# Recognition of the chaperone NapD by an antibody Fv

The target is the chaperone NapD from Motilimonas: MSEVKEVHISSLVVYTSVEHVAAVAQAIEAMPEAEIYARDDQGKLVVVIENEGKKHILNTVETINQLDHVLNTSLVYHQVEELVSQCEEAQ

The starting binder is an antibody Fv: VH: QVQLVQSGAEVKKPGSSVKVSCKASGGSFSNNAISWVRQAPGQGLEWMGGIILFVDMINYAQKFQGRVTITADESSAYMELSSLRSEDTAVYYCATNDPSVRTPALFYWGQGTLVTVSS VL: DIQMTQSPSTLSASVGDRVTITCRASQNIETFLAWYQQKPGKAPNLLIYKASNLHTGVPSRFSGSGSGTEFTLTISSLQPDDLATYYCQQYYYYSTFGQGTKVEVK

Computed backbone of the complex, before any changes:
């Protein structure tokens, strides 16, 4: 049996201040669809978002943009992958 | 799926510089995080720095700050180490993530480049 | 820098034994930890990412656990093919490897 679903993966840069980068990262990590990919001490975070639809990605980006101390967000790239569930677990 | 091919072995004198290249075959680096990792003979792995191409983020390990320069384009990555000393003798690896996975863990490794620094 | 300390440095075990390698971080790294296997003369191979996710193709006898500052790599039943040096790596803030654990067979 195979099951085809689309997974939308987006990378964005989140800009905040040096003083708040740890708190902003923590708030983003509380979001189940988002993950911190990289961080520095200059207030830059690279965030990867994975959802089942483009509308959900854009809603997540807007939610992040509205977080306290987020100065700016830039959506850097967007990728769609088709997931095919393999029915070959019985080997 | 990306295969990483590195430039050949080099012999250098103390005080000089070396530039090691890493090329993606069958793909590009535009969606990758690329790290440089070295290993001195009989020693462990040592992260030198990395670059995330789709954002302007370059991070260097504190030990190498000021001596290492990492650059990349869509198909190639470069690591330059200056002011070489005998303790810089090592195998230098490039390694990259799998962009389909949400983590910059090092999924793909080049074959390594031996750099020997001797007087 | 975040320091990563592995223990033991060398481990001797028999085929079939359960082997446990630990890795301690000098500060909280959440689950941003990977494990690598390296055989002599070869580049390292990824075993586990995000503390507990088994990389595709890695035998199921390998598992990872932990969060925060303490992490373990477990081989449930040591095989001769598992003779290697194992490294942990944090990628929470920049990156740092542990010093390595060499696994030998008695």
């Amino acid at each position: 049996m195979s099951e085809v679903k689309e997974v939308h993966i987006s990378s964005l840069v989140v800009y905040t201040s040096v003083e708040h980068v740890a708190a902003v990262a923590q708030a983003i990590e509380a979001m189940p669809e988002a993950e911190i990919y990289a961080r520095d001490d200059q207030g830059k975070l690279v965030v990867v978002i994975e959802n089942e639809g483009k509308k959900h990605i854009l809603n997540t980006v807007e939610t992040i943009n509205q977080l306290d101390h987020v100065l700016n967000t830039s959506l850097v790239y967007h990728q769609v992958e088709e997931l095919v569930s393999q029915c070959e677990e019985a080997q | 799926q990306v295969q990483l091919v590195q430039s050949g072995a080099e012999v250098k004198k103390p005080g000089s510089s070396v530039k090691v290249s890493c090329k993606a075959s069958g793909g590009s680096f535009s969606n990758n995080a690329i790290s440089w990792v070295r290993q001195a003979p009989g020693q462990g792995l040592e992260w030198m720095g990395g670059i995330i191409l789709f954002v302007d983020m370059i991070n260097y390990a504190q030990k190498f700050q000021g001596r290492v320069t990492i650059t990349a384009d869509e198909s190639s990555a470069y690591m330059e180490l200056s002011s070489l000393r005998s303790e810089d003798t090592a195998v230098y690896y490039c390694a990259t993530n799998d962009p389909s996975v949400r983590t910059p863990a090092l999924f793909y490794w080049g074959q390594g480049t031996l750099v020997t620094v001797s007087s | 820098d975040i320091q990563m300390t592995q223990s033991p440095s060398t481990l001797s075990a028999s085929v079939g034994d359960r082997v446990t390698i630990t890795c301690r971080a000098s500060q909280n790294i959440e689950t941003f930890l990977a494990w690598y296997q390296q055989k002599p003369g070869k580049a390292p191979n990824l075993l586990i990412y995000k503390a507990s996710n088994l990389h595709t193709g890695v035998p199921s006898r390998f598992s990872g656990s932990g969060s925060g500052t303490e992490f373990t790599l477990t081989i449930s039943s040591l095989q001769p093919d598992d003779l290697a040096t194992y490294y942990c790596q944090q990628y929470y803030y920049y990156s740092t490897f542990g010093q390595g654990t060499k696994v030998e067979v008695k």

The site lies mainly on the target's strands, where V13, Y37, V46, V48 and V76 offer a largely nonpolar surface. Charged target residues accompany them: E35, R39, K44 and E50 in the strands, and D40 and D41 in a loop.

Binder residues are marked heavy or light, and all others belong to the target. Numbering runs sequentially along each chain. Each round mutates the best design so far, called the reference, and is compared with it. All structures and binding effects here come from computation rather than measurement.

## The heavy loops and the target's strands

Round 1 makes heavy R102->Y in CDR-H3. The arginine forms salt bridges with target E35 and E50, hydrogen-bonds to the backbone of E33, and lies against V48 and E50. The mutation is predicted to be neutral. Tyrosine gives up the polar links and rests on I9, V48 and E50, so nonpolar contact may make up for the lost charge pairing. The starting design remains the reference.

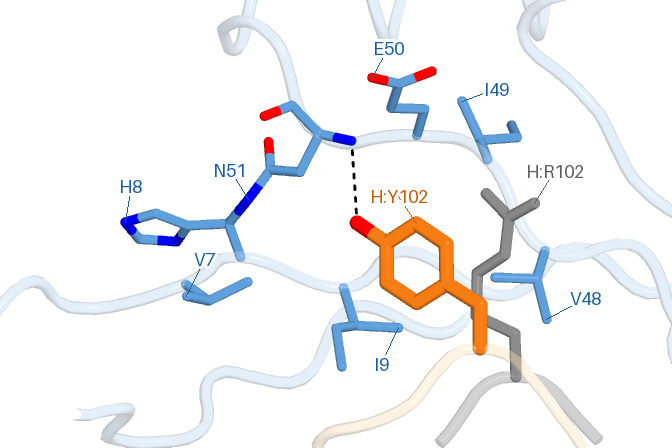
Heavy R102->Y near target I9, V48 and E50, with the old side chain gray, the new one orange and target residues blue. Dashes in these pictures mark polar contacts in a single prediction; the discussion ignores those that don't recur across predictions.

Round 2 tries heavy S100->K, at a CDR-H3 serine that only grazes target I9 and E81. Predicted affinity is about the same, and the serine stays. Lysine also just brushes E81 and forms no salt bridge, which probably explains why its charge adds little.

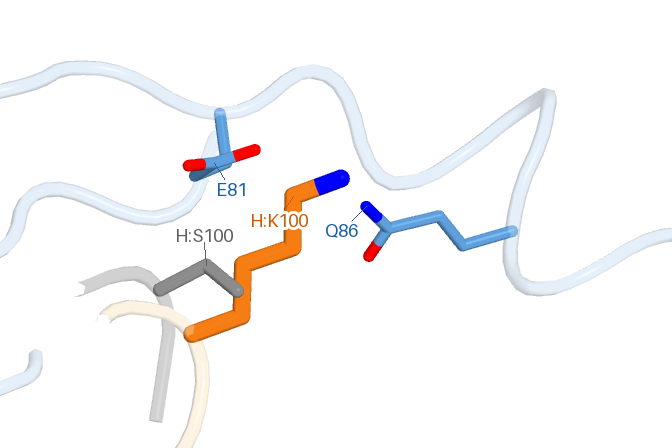
Heavy S100->K with target E81 and Q86.

In CDR-H2, heavy F54 sits against target S11 and V76. Round 3 tests heavy F54->M, which is expected to leave affinity essentially unchanged and is not kept. Methionine retains the V76 contact, suggesting that an aromatic ring is dispensable here.

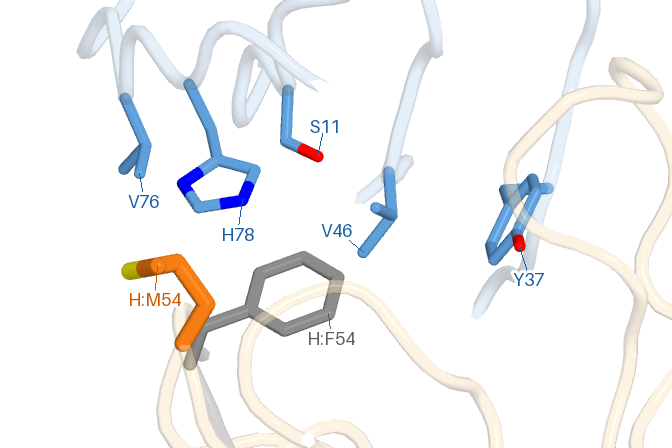
Heavy F54->M among target S11, Y37 and V76.

Round 4 combines heavy N31->E, heavy V55->I, heavy N97->M and light Y93->R. In the reference, heavy N31 touches target Y77, heavy V55 nestles among V13, V46 and V76, heavy N97 hydrogen-bonds to Y37, and light Y93 lies on R39 and D41. The variant is predicted to bind more weakly and is dropped. It cannot be placed reliably on the target, so contacts cannot show which mutation is responsible.

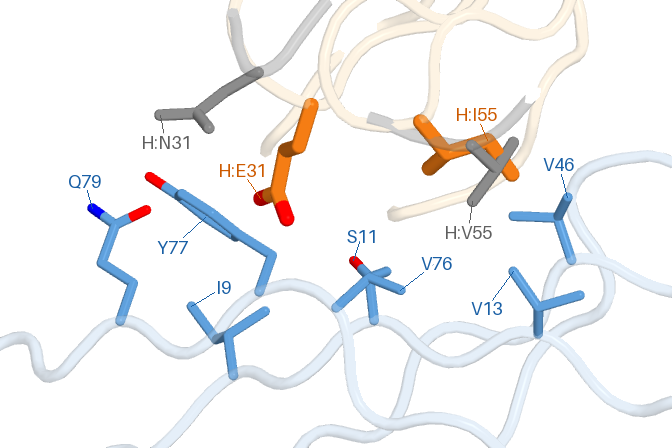
Heavy V55->I and heavy N31->E with target V13, V46, V76 and Y77.

Round 5 joins heavy F54->L and heavy R102->Y with light F32->N and light Y92->D. The original heavy residues make the contacts described above, while light F32 touches target I36 and light Y92 both lies against R39 and hydrogen-bonds to it. Predicted affinity is far lower, and the reference stands. No dependable binding geometry emerges. Since heavy R102->Y alone is predicted to be neutral, suspicion falls on the other mutations or on their combination.

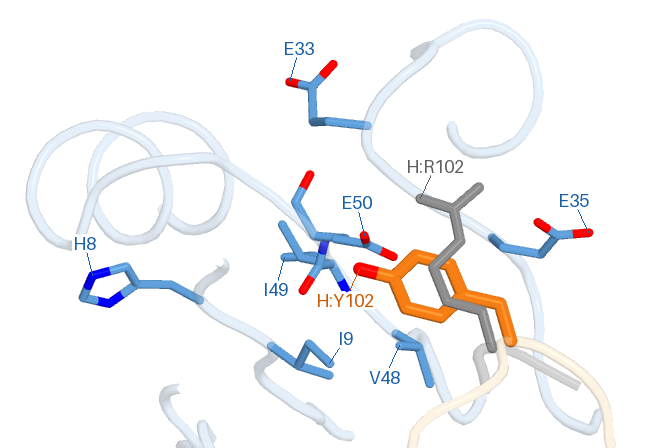
Heavy R102->Y, laid onto the earlier design's pose, near target E35, V48 and E50.

Round 6 pairs heavy F54->V with heavy T103->I. The phenylalanine contacts target S11 and V76, whereas the CDR-H3 threonine hardly reaches Y37. Together the mutations are predicted to be neutral, and neither is retained. Valine now touches Y77 and isoleucine meets E35, so the new contacts may roughly balance those lost.

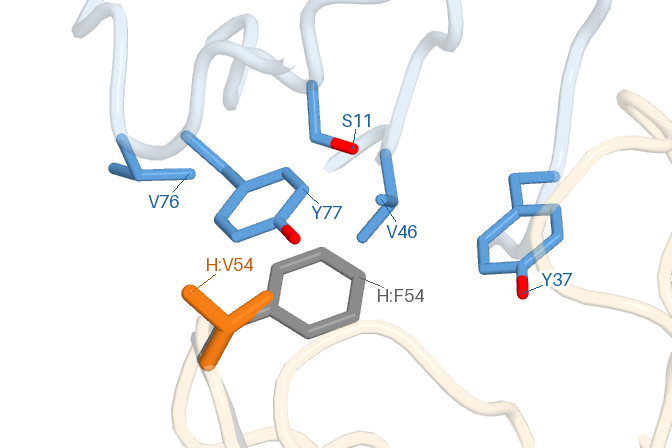
Heavy F54->V with target S11, V76 and Y77.

Round 7 makes heavy N97->D, at the CDR-H3 asparagine that hydrogen-bonds to target Y37. This is predicted to strengthen binding, and the variant becomes the reference. Aspartate keeps the same partner, so the contacts alone do not explain the gain. One plausible reason is that a carboxylate accepts a hydrogen bond from the tyrosine hydroxyl more strongly than an amide does.

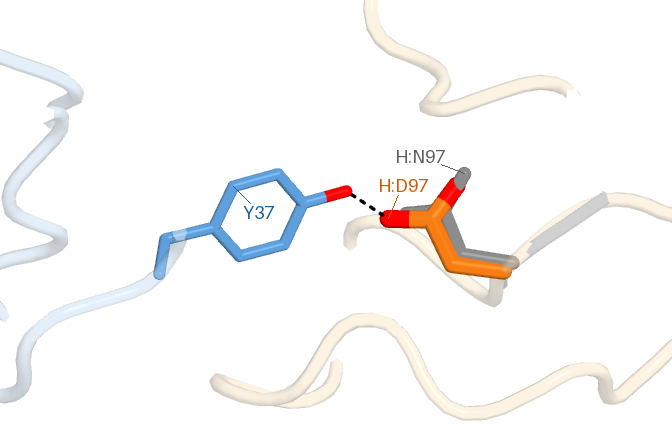
Heavy N97->D beside target Y37.

Round 8 introduces heavy N59->A and heavy S100->M. Both original residues are marginal, the asparagine skimming target R39 and D40 and the serine I9 and E81. No clear change in affinity is expected, and the pair is set aside. Alanine has no stable partner, while methionine reaches Q79 and E81. Contact with these polar side chains apparently offers little net reward.

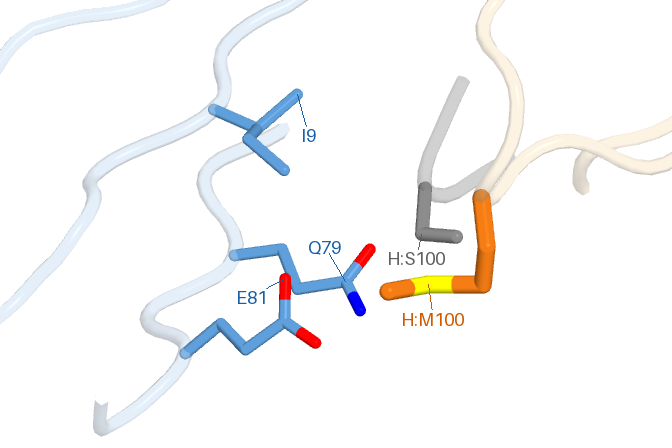
Heavy S100->M with target I9, Q79 and E81.

Round 9 tests heavy V55->I alone. In the current reference, this CDR-H2 valine fits against target V13 and V46, and its backbone hydrogen-bonds to K44. The mutation is predicted to weaken binding, so valine stays. The variant has no reliable modelled position, but the nonpolar patch may simply lack room for another carbon. The same mutation could have contributed to the result of round 4.

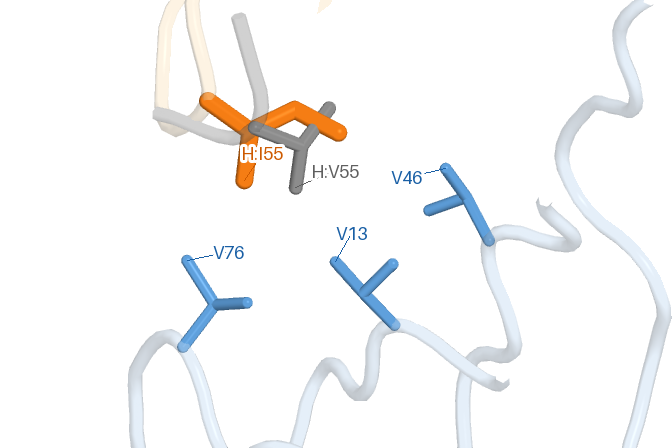
Heavy V55->I among target V13, V46 and V76.

## CDR-L3 and the target's R39 to D41 segment

Round 10 makes light Y93->K, replacing a tyrosine that leans on target R39. The variant is predicted to bind more tightly and takes over as the reference. Lysine preserves the R39 contact and adds a salt bridge to D41, while neighbouring light Y94 gains contact with D41 and a hydrogen bond to its backbone. Some CDR-H2 contacts shift or disappear. A flexible side chain seems to suit this segment better than the ring, and its charge may also help.

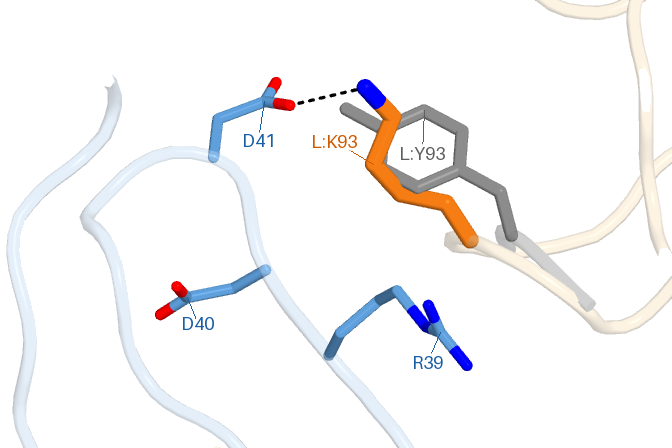
Light Y93->K with target R39, D40 and D41.

Next door, light Y92 lies against target R39 and hydrogen-bonds to it through both backbone and side chain. Round 11 tries light Y92->Q. Predicted affinity is lower, and the tyrosine is kept. Glutamine still touches R39, but the hydrogen bonds are gone, which is the likely cost.

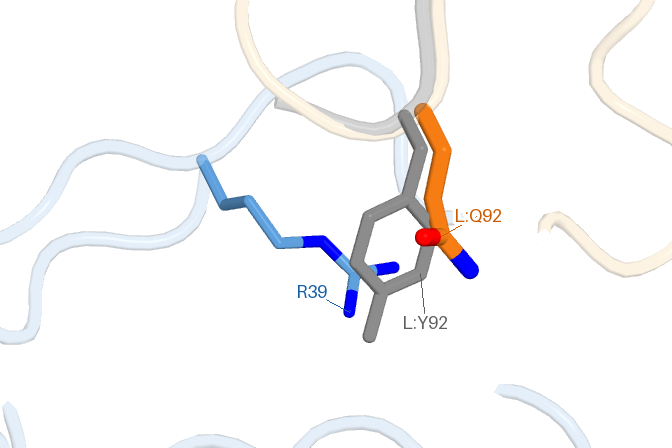
Light Y92->Q beside target R39.

## The heavy loops around target Y37

Round 12 changes CDR-H3 with heavy R102->H and heavy P104->L. The arginine at this stage contacts target V48 and forms a salt bridge with E50, and the proline rests on Y37. The pair is expected to enhance affinity, and both mutations are carried forward. Histidine keeps the V48 contact without the salt bridge, while leucine covers A38 as well as Y37. Broader nonpolar contact is a plausible cause, though the effects of the two mutations cannot be separated.

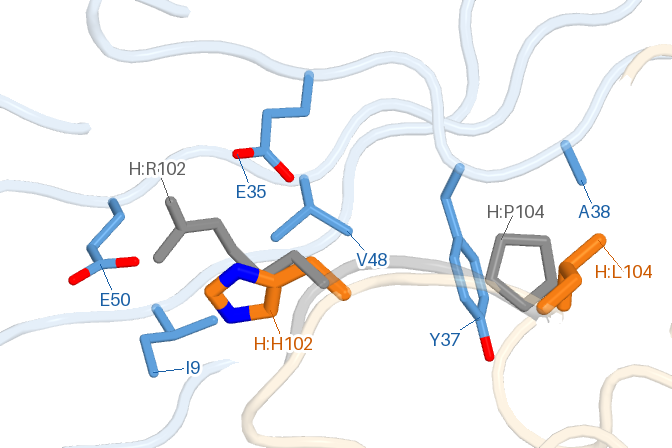
Heavy R102->H and heavy P104->L with target Y37, A38, V48 and E50.

Round 13 combines heavy F54->N with heavy L104->Y. In the reference, the phenylalanine touches target S11, Y37 and Y77, and the leucine spans Y37 and A38. The combination is predicted to be deleterious and is discarded. Asparagine retains only Y77 and tyrosine only Y37, although heavy N32 and heavy A33 gain contact with Y37. A polar group at heavy 54, excess bulk at heavy 104, or both could account for the loss.

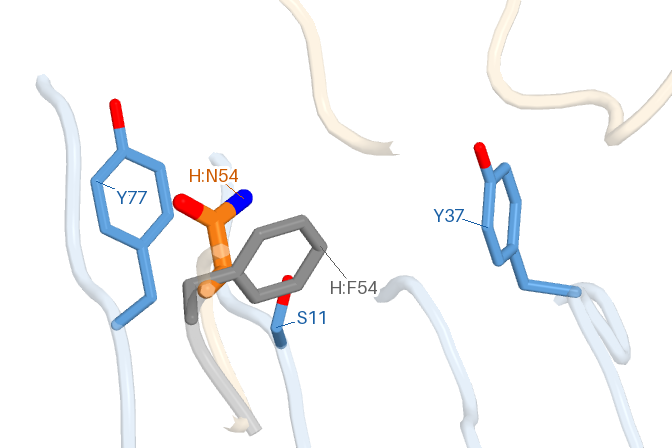
Heavy F54->N with target S11, Y37 and Y77.

## The light loops and the target's acidic residues

Round 14 brings together heavy S100->R, light F32->K, light K50->G and light K93->L. Beforehand, heavy S100 has no stable partner, light F32 in CDR-L1 touches target I36, and light K50 in CDR-L2 forms a salt bridge with E35. Light K93 lies along R39 and pairs with D41. The set is predicted to be beneficial and becomes the reference.

Heavy R100 now reaches target E82, light K32 hydrogen-bonds to the backbone of I36, and light G50 makes no lasting contact. Light L93 spreads across R39, D40 and D41. No single mutation can be credited, but the lost salt bridges appear dispensable in this combination.

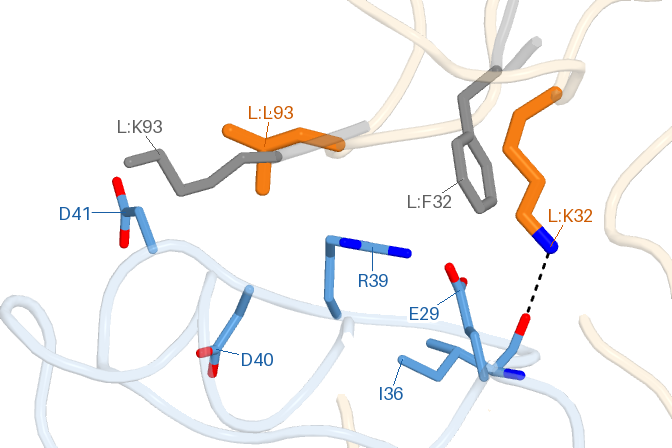
Light K93->L and light F32->K with target I36, R39, D40 and D41.

Round 15 makes light L93->T, at the leucine covering target R39, D40 and D41. The mutation is expected to reduce affinity, so leucine remains. Threonine touches only D40 and is probably too short to span the segment as lysine and leucine do.

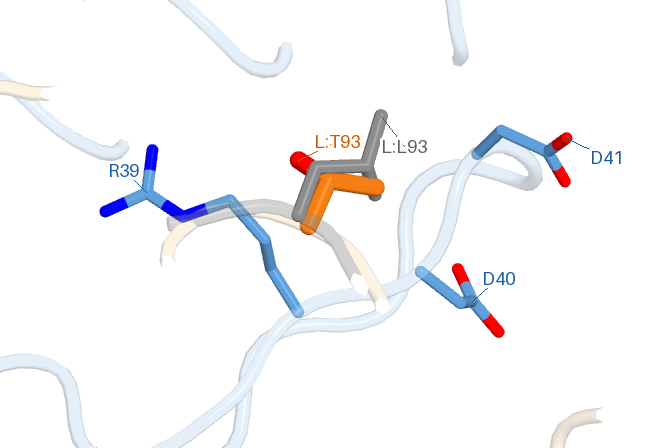
Light L93->T with target R39, D40 and D41.

## CDR-H1 and CDR-H3 over the strands

Round 16 tests heavy N32->R in CDR-H1, where asparagine makes only glancing contact with target Y37. Predicted affinity hardly moves, and the reference is unchanged. Arginine is just as peripheral, its extra length apparently finding no partner.

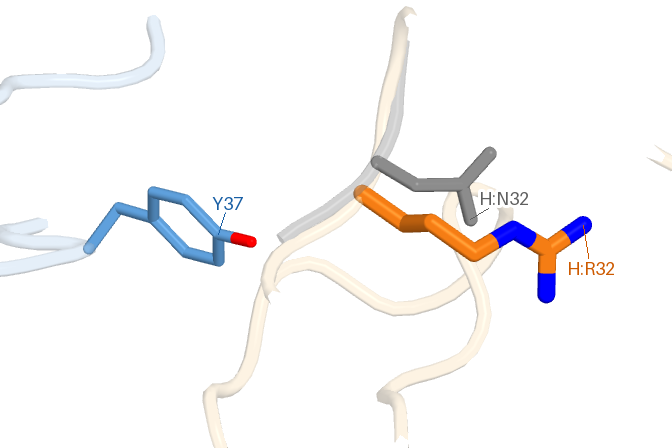
Heavy N32->R near target Y37.

Round 17 pairs heavy A33->W with heavy H102->F. The alanine scarcely meets target Y37, while the histidine now lies against I9, E35 and V48. This variant is predicted to bind more weakly and is not adopted. Tryptophan still only grazes Y37, phenylalanine exchanges E35 for Y37, and light K32 gains a salt bridge to E35. These contacts do not readily explain the loss, though the bulky tryptophan might disturb the surrounding loops.

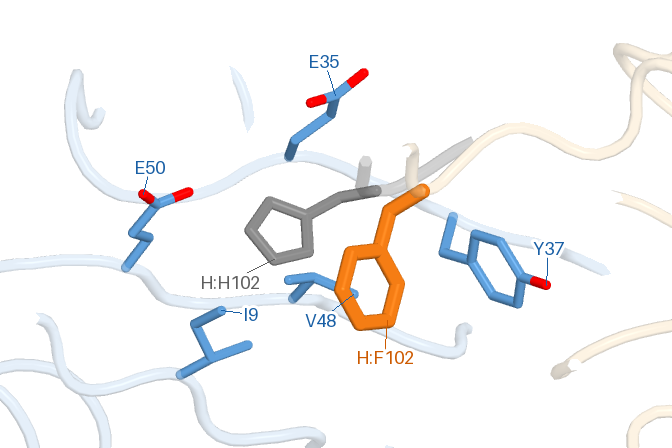
Heavy H102->F among target I9, E35, Y37 and V48.

## The interface as a whole

The best design is the reference established in round 14: VH: QVQLVQSGAEVKKPGSSVKVSCKASGGSFSNNAISWVRQAPGQGLEWMGGIILFVDMINYAQKFQGRVTITADESSAYMELSSLRSEDTAVYYCATDDPRVHTLALFYWGQGTLVTVSS VL: DIQMTQSPSTLSASVGDRVTITCRASQNIETKLAWYQQKPGKAPNLLIYGASNLHTGVPSRFSGSGSGTEFTLTISSLQPDDLATYYCQQYYLYSTFGQGTKVEVK

It carries heavy N97->D, S100->R, R102->H and P104->L, together with light F32->K, K50->G and Y93->L. Its predicted affinity is far higher than that of the starting design, and its interface is modelled with moderate confidence.

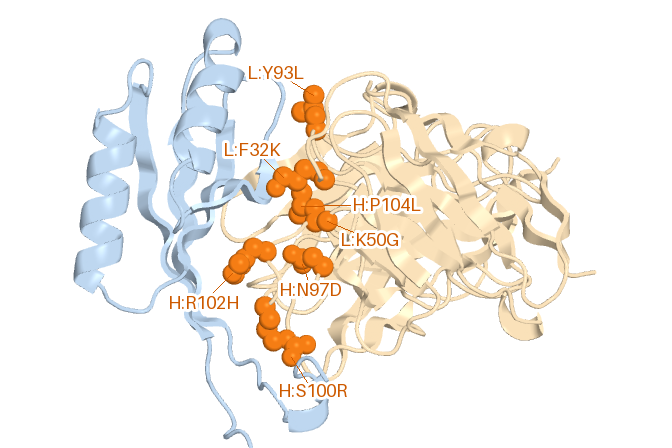
The whole final complex, with the target pale blue, the binder pale orange and side chains that differ from the start as orange spheres.

The predictions favor a binder that surrounds target Y37, with aspartate at heavy 97 as a hydrogen-bond partner and nonpolar side chains at heavy 52, 54 and 104. Heavy 54 tolerates several nonpolar shapes, whereas heavy 55 prefers valine to isoleucine against V13 and V46. Histidine at heavy 102 and leucine at heavy 104 are favored as a pair. Along target R39 to D41, the preference is for a hydrogen-bonding tyrosine at light 92 and a flexible side chain with enough reach, lysine or leucine, at light 93. Heavy R100, light K32 and light G50 are supported only as a group with light L93.

The predictions argue against glutamine at light 92 and threonine at light 93, and against pairing heavy N54 with heavy Y104 or heavy W33 with heavy F102. Although the site has many acidic residues, simply adding a positive charge at its margin, as with heavy K100 or heavy R32, is expected to do little for affinity.